Mutating a minibinder against a moss COX assembly protein

The target was a mitochondrial COX assembly protein from Bryopsida, a class of mosses, and the sequence used may represent one domain of it. Its binding site was mostly helical, with hydrophobic side chains bordered by charged and polar ones and a short loop along one side.

Target sequence: MGIREDAAQSRMKKKVEEALRSKMKAQALKECDPLVAKFAECAKGRLFSVVWACRAQSKETNACLHRYTNDEAFEKYKKQYEEQALQKL

Starting binder sequence: MKKKRRRRRELEIIITTGLPQVALAKRRGNREAAERAIEALENAADEYPDDDDFEVEVAIKAAKRILKSA

A model of the two together, with the target as the first chain:
Amino acid sequence: MGIREDAAQSRMKKKVEEALRSKMKAQALKECDPLVAKFAECAKGRLFSVVWACRAQSKETNACLHRYTNDEAFEKYKKQYEEQALQKL
Amino acid sequence: MKKKRRRRRELEIIITTGLPQVALAKRRGNREAAERAIEALENAADEYPDDDDFEVEVAIKAAKRILKSA
Repeated sequence: MGIREDAAQSRMKKKVEEALRSKMKAQALKECDPLVAKFAECAKGRLFSVVWACRAQSKETNACLHRYTNDEAFEKYKKQYEEQALQKL
Repeated sequence: MKKKRRRRRELEIIITTGLPQVALAKRRGNREAAERAIEALENAADEYPDDDDFEVEVAIKAAKRILKSA
């Protein structure tokens, strides 16, 4: 029981960590969506100047995303997954 | 370093040209061209899955918002 679960959990843990990071990034994009919207509105009216003219909006969005994707945020996702996995099993 | 820097520059070019391409295609009513430009951004994201500054993901989200806007 435990040896088989440990081996399977080890392979699942690496795949799960990759999935959790992806989920964390997706949630960060949701939390920062108002800033992404401001960037999109800025970019919508521009063609080749978007990189320069919308740089401030891009920087604000990136700073927002970093707040939700740092190491402390990832530890919360890992704890939530471990609790959820125990409930399912 | 040399291959990694070249890949980073290619990604930056794709991002900086991808949003204008989507906006231009949308303005011309060419939804298929806009969708192909978004697909190119998504393919670039697959090549750089560890993008720490999220520039590709932000560009994709912004492009999709532009396409969905009235």

All structures and effects on binding described here were computed rather than measured, and may be mistaken.

The 70-residue binder initially met the target with its first and third helices. From the first, T16, L19 and P20 rested on target V51, F39 and the L47/V50 pair, respectively. From the third, V58 and A62 also touched target F39, while F54, K61, R65 and I66 extended the interface on either side. Each design was compared with the baseline, the best design up to that point, and its mutations were kept only if it improved on that baseline.

The first design, I66→E + S69→K, was predicted to bind more weakly than the starting binder. Binder I66 had lain against target K44, and binder S69 had hydrogen-bonded to the same lysine. The mutant could not be placed reliably on the target, so its contacts were unknown. A glutamate beside a lysine may look attractive, but much of a lysine is hydrocarbon, and losing a nonpolar partner for it may have outweighed any charge attraction.

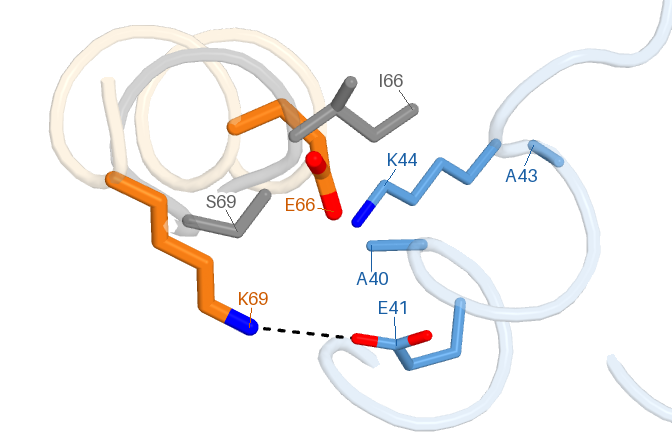
Binder mutations I66→E + S69→K, with old side chains in gray, new ones in orange, and target A40, E41, A43 and K44 in blue. These views use one predicted model apiece and draw its polar contacts as dashes; the text follows the consensus of the predictions, so the two can differ.

D53→T + R65→I + S69→P was predicted to be tolerated, with no real change, and the baseline stayed. Binder I65 gave up the arginine's salt bridge to target D33 but covered target V36 as well as A37 and A40. Binder P69 lost the hydrogen bond to target K44, while binder T53 gained one to target K25. Either the gains offset the losses, or the lost bonds had contributed little.

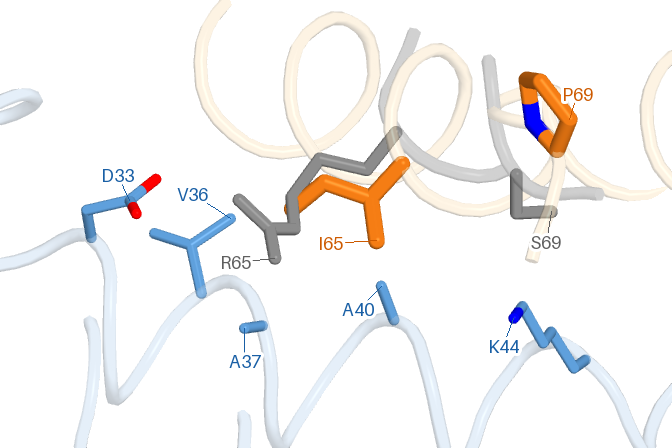
R65→I + S69→P beside target D33, V36, A37, A40 and K44.

The calculation disfavored R27→A + F54→V + K61→R. In the baseline, binder F54 sat against target K25, L65 and T69, binder K61 lay across target L29 and V36, and binder R27 only grazed target L47. No dependable model of the new complex emerged. Valine is short and a relatively poor helix former, which might have mattered at position 54, but the three effects could not be separated.

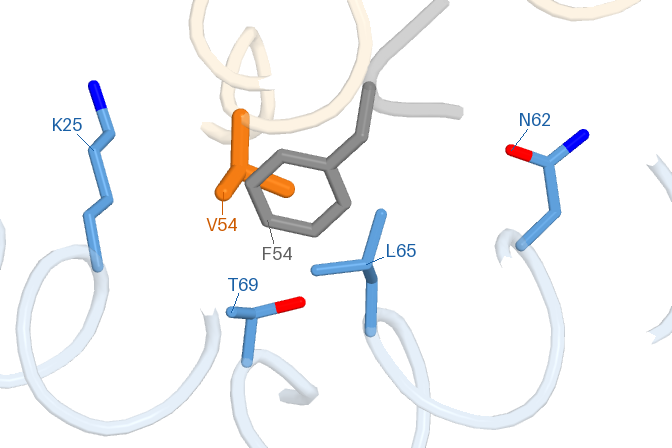
F54→V with target K25, N62, L65 and T69.

L19→Q + P20→I + A62→R was predicted to be damaging. Binder L19 and A62 had both touched target F39, and binder P20 had fitted against target L47 and V50. The mutant's position was uncertain, but a plausible reading is that polar glutamine and bulky, charged arginine were poor neighbors for an aromatic ring previously covered by nonpolar groups.

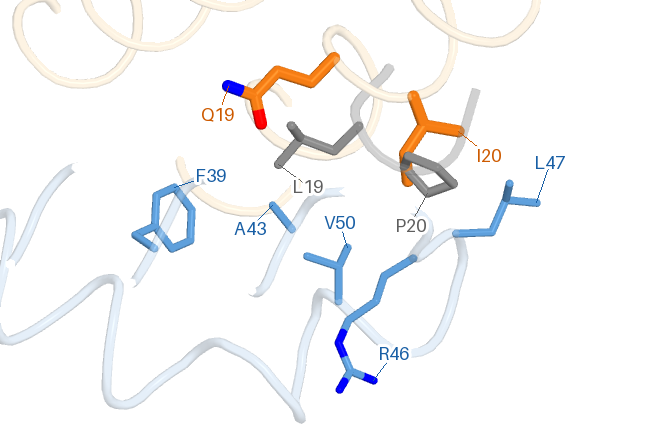
L19→Q + P20→I near target F39, A43, R46, L47 and V50.

L19→N + F54→Y was inferior by the score. It altered the binder's contacts with target F39 and with target K25, L65 and T69, and gave no trustworthy arrangement of the two chains. A second polar replacement for binder L19 strengthened the suspicion that the leucine mattered, although the added hydroxyl at position 54 could also have been responsible.

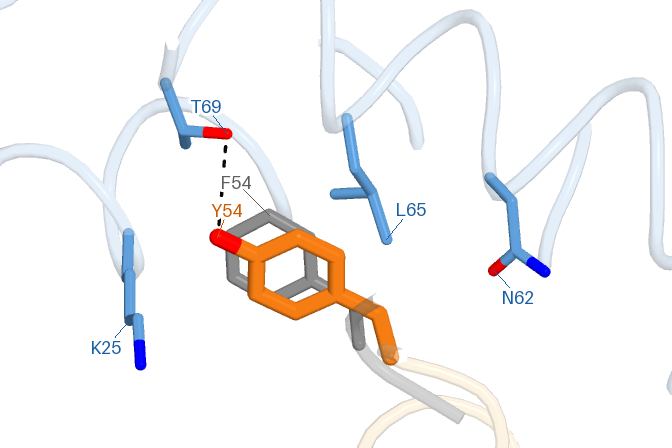
F54→Y alongside target K25, N62, L65 and T69.

A23→T + K61→R was predicted to bind more tightly and became the baseline. Binder A23 had only brushed target A43 and K44, whereas the larger threonine reached target G45 and L47. Binder R61 kept the lysine's contacts with target L29 and V36. Elsewhere, binder R27 gained a hydrogen bond to the backbone of target G45, while binder P20 lost target V50 and binder S69 lost its bond to target K44. Better packing near the target's loop may explain the gain, though neither mutation was tested alone. K61→R had also appeared in a rejected design, a reminder that a group's outcome need not apply to each member.

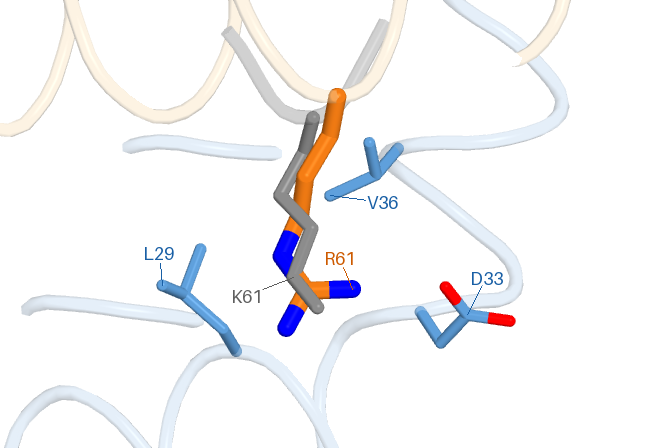
K61→R next to target L29, D33 and V36.

For L24→F + R61→Y + I66→M, the prediction was weaker binding than the new baseline. Binder L24 had been at the fringe of target L47, binder R61 on target L29 and V36, and binder I66 on target A43 and K44. With no reliable structure, the cause stayed open. The two new rings may have fitted poorly, or flexible methionine may have been an imperfect substitute for isoleucine.

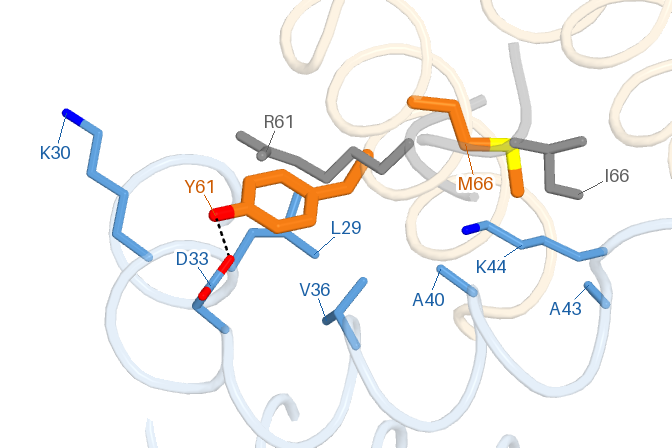
R61→Y + I66→M along the target helix bearing L29, D33, V36, A40, A43 and K44.

L19→V + I66→R was predicted to be severely damaging. Binder L19 had covered target F39 and binder I66 had met target A43 and K44, but the mutant found no well-defined placement. Valine is hydrophobic but may have been too short to reach the ring, and arginine would have brought positive charge close to the target's lysine.

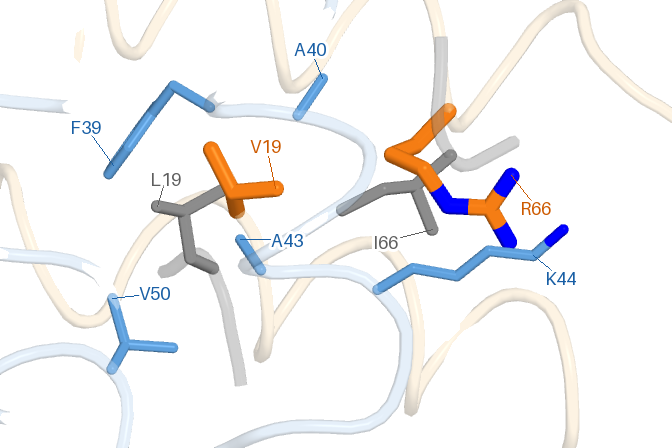
L19→V + I66→R with target F39, A40, A43, K44 and V50.

R27→M + R65→E was disfavored by the calculation. Methionine could not reproduce the side-chain hydrogen bond from binder R27 to the backbone of target G45, and glutamate reversed the charge that had paired with target D33. The new contacts could not be established. Since uncharged isoleucine had been tolerated at binder position 65, repulsion between two acids seemed a likelier problem there than simply losing the salt bridge.

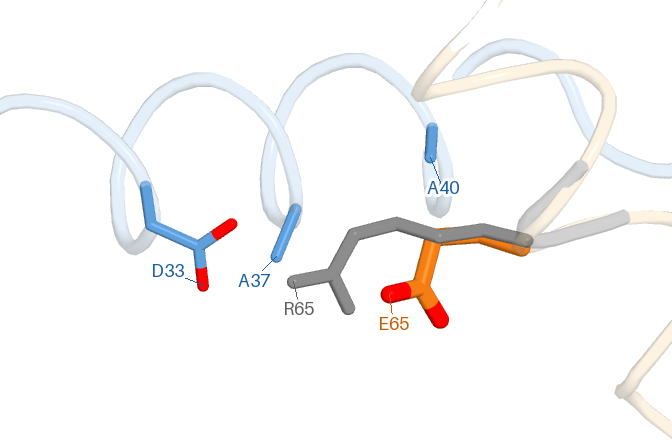
R65→E opposite target D33, A37 and A40.

E35→L + D46→E left predicted binding about the same and was not kept. Both positions lay in the binder's second helix and had no lasting contact with the target before or after, which was consistent with a neutral outcome.

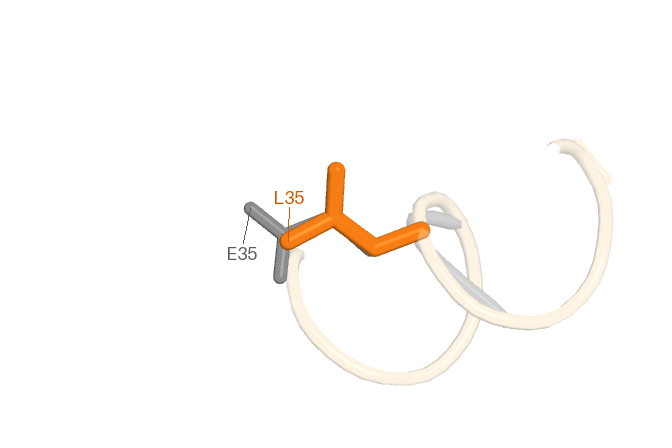
E35→L on the binder, with no target residue near enough to draw.

T16→N + F54→Q + R65→H was superior by the score, and all three mutations were carried forward. Binder T16 had simply leaned on target V51. The asparagine touched target S49 as well and hydrogen-bonded to the backbone of target V50 and V51. An amide suits such a spot, because backbone groups where a loop enters a helix often lack partners. Binder H65 exchanged the salt bridge to target D33 for a hydrogen bond and lay over target V36, A37 and A40, while binder Q54 kept only target L65 from the phenylalanine's contacts.

The surroundings shifted too. Binder P20 regained target V50, binder L24 settled on target L47, and binder D53 formed a salt bridge with target K25, while binder T23 and R27 let go of target G45. The new backbone bonds were an appealing explanation for the gain, but no design isolated them.

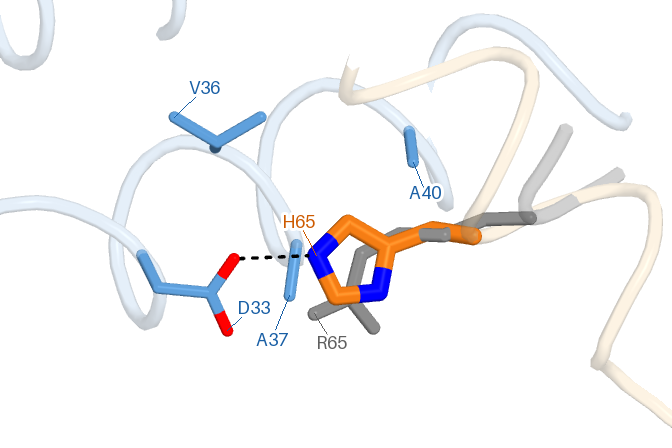
R65→H beside target D33, V36, A37 and A40.

L19→Y + T23→V was predicted to bind much more weakly. Binder T23 had only glancing contacts by then, whereas binder L19 still rested on target F39. Although the mutant complex was too uncertain to inspect, this made tyrosine the stronger suspect, perhaps because its ring was too large for the space that leucine had filled.

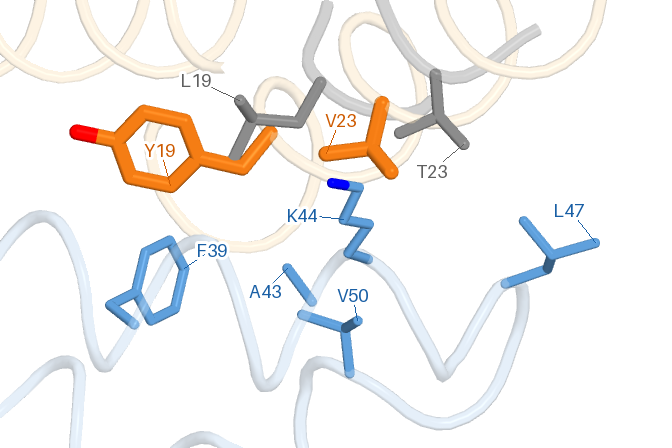
L19→Y + T23→V near target F39, A43, K44, L47 and V50.

The calculation strongly disfavored I15→V + V58→T + I66→M. Binder I15 had touched target V51, binder V58 had met target F39 and T61, and binder I66 had spanned target A40, A43 and K44. No credible binding mode remained. Each change looks conservative, yet together they disturbed three separate areas of packing. Threonine, for instance, has nearly the shape of valine but would have put a hydroxyl beside the target's aromatic ring.

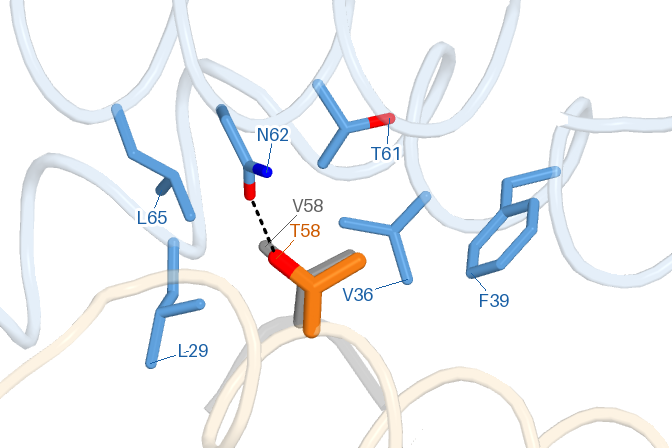
V58→T among target L29, V36, F39, T61, N62 and L65.

K3→P + E55→D was predicted to be advantageous and became the baseline. Binder E55 had scarcely reached target N62, but the shorter aspartate hydrogen-bonded to it, and neighboring binder Q54 gained a bond to the same asparagine. Binder position 3 made no persistent target contact in either form. The contacts therefore pointed to better polar geometry around target N62, though an effect of proline on the binder itself remained possible.

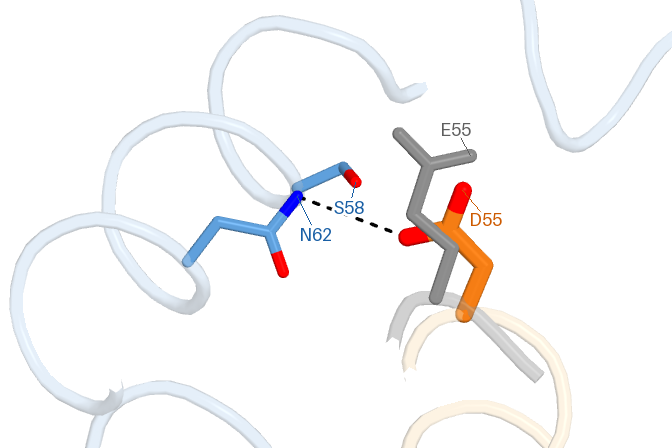
E55→D with target S58 and N62.

R5→E + P20→G + D53→E came out inferior by the score. Binder P20 had nestled against target L47 and V50, whereas glycine, with no side chain, hardly met L47. Binder E53 lost the salt bridge to target K25, and binder position 5 stayed out of contact. Binder N16 also lost its packing on target V51, and binder D50 lost a backbone hydrogen bond to target K25. A new contact between binder T23 and target L47 apparently did not compensate.

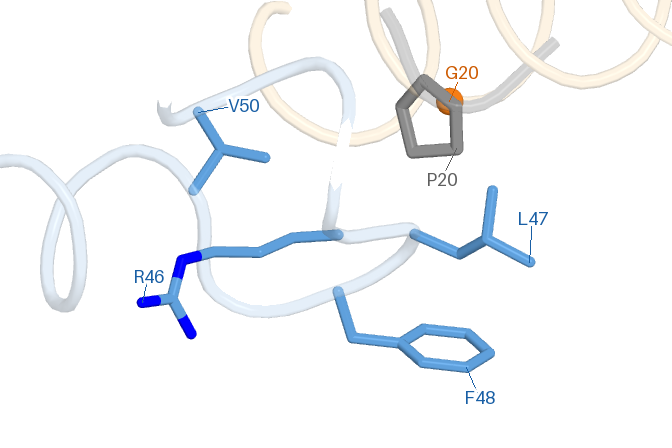
P20→G near target R46, L47, F48 and V50.

P20→G + D53→E, without the mutation at position 5, was also predicted to bind more weakly, so this pair was enough to cause a loss. Here binder E53 kept the salt bridge to target K25, and binder L19 and T23 gained contacts with target V50 and L47, respectively. Both designs lacked the proline's packing and the backbone bond between binder D50 and target K25, making those likelier causes than the salt bridge.

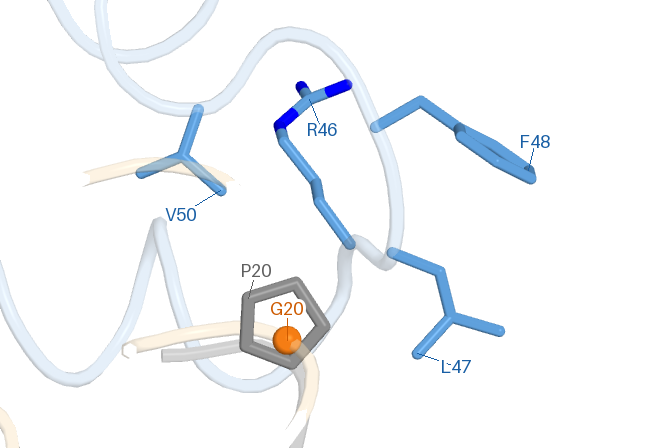
P20→G in the two-mutation design, with target R46, L47, F48 and V50.

E12→I + T23→Y + H65→V was predicted to be highly damaging. Binder E12 had lain against target V51, binder T23 had skimmed target A43 and K44, and binder H65 had bonded to target D33 while covering the adjoining helix surface. The mutant could not be positioned with confidence. Valine could not keep that bond, but isoleucine had earlier been tolerated there, so crowding by tyrosine or the change at position 12 may have mattered as much.

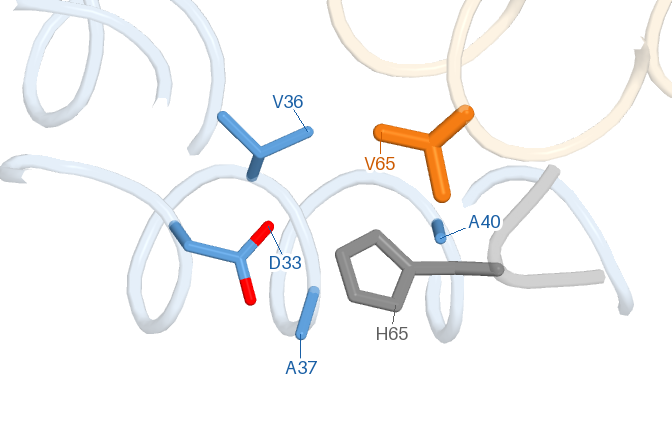
H65→V laid onto the earlier design's pose, with target D33, V36, A37 and A40.

The calculation favored T17→R + E47→R + A70→P, and the mutations were kept. Binder positions 17 and 47 had no stable target contact before or after, and position 70 only grazed target K44 as either alanine or proline. The contacts did not explain this improvement.

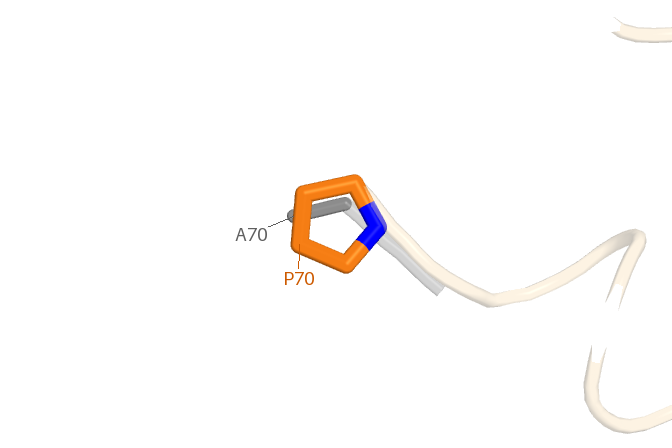
A70→P on the binder, with no target residue close enough to be shown.

That design was the best overall and was predicted to bind far more tightly than the starting binder, with a confidently modelled interface. It carried K3→P + T16→N + T17→R + A23→T + E47→R + F54→Q + E55→D + K61→R + R65→H + A70→P.

Final binder sequence: MKPKRRRRRELEIIINRGLPQVTLAKRRGNREAAERAIEALENAADRYPDDDDQDVEVAIRAAKHILKSP

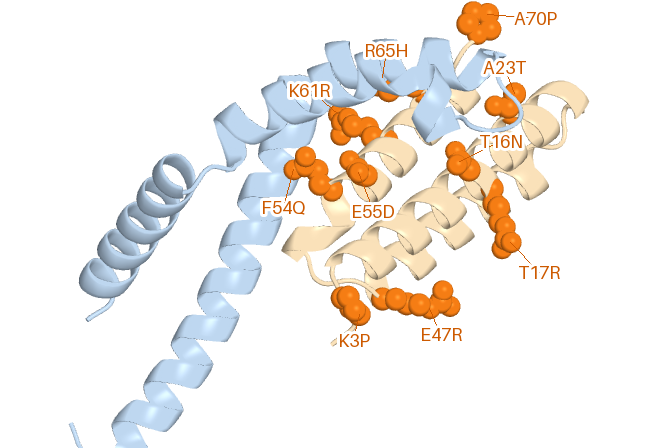
The final complex, with the target in pale blue, the binder in pale orange and side chains that differ from the start as orange spheres.

Taken together, the predictions favored a closely fitted nonpolar center, with binder L19, V58 and A62 around target F39, binder P20 and L24 on target L47, binder I15 on target V51, and binder I66 on target A40 and K44. Around it, they favored designs with well-placed polar groups: an asparagine at binder position 16 for the backbone of target V50 and V51, an aspartate at 53 for target K25, glutamine and aspartate at 54 and 55 for target N62, and arginine and histidine at 61 and 65, which both engaged target D33 while covering target V36.

The predictions disfavored every design that replaced binder L19, P20 or I66, even with another hydrophobic residue. They also went against designs that put polar or bulky groups beside target F39, or an acid opposite target D33. Because mutations always came in groups, these preferences were best supported where they recurred, above all for keeping leucine at binder position 19.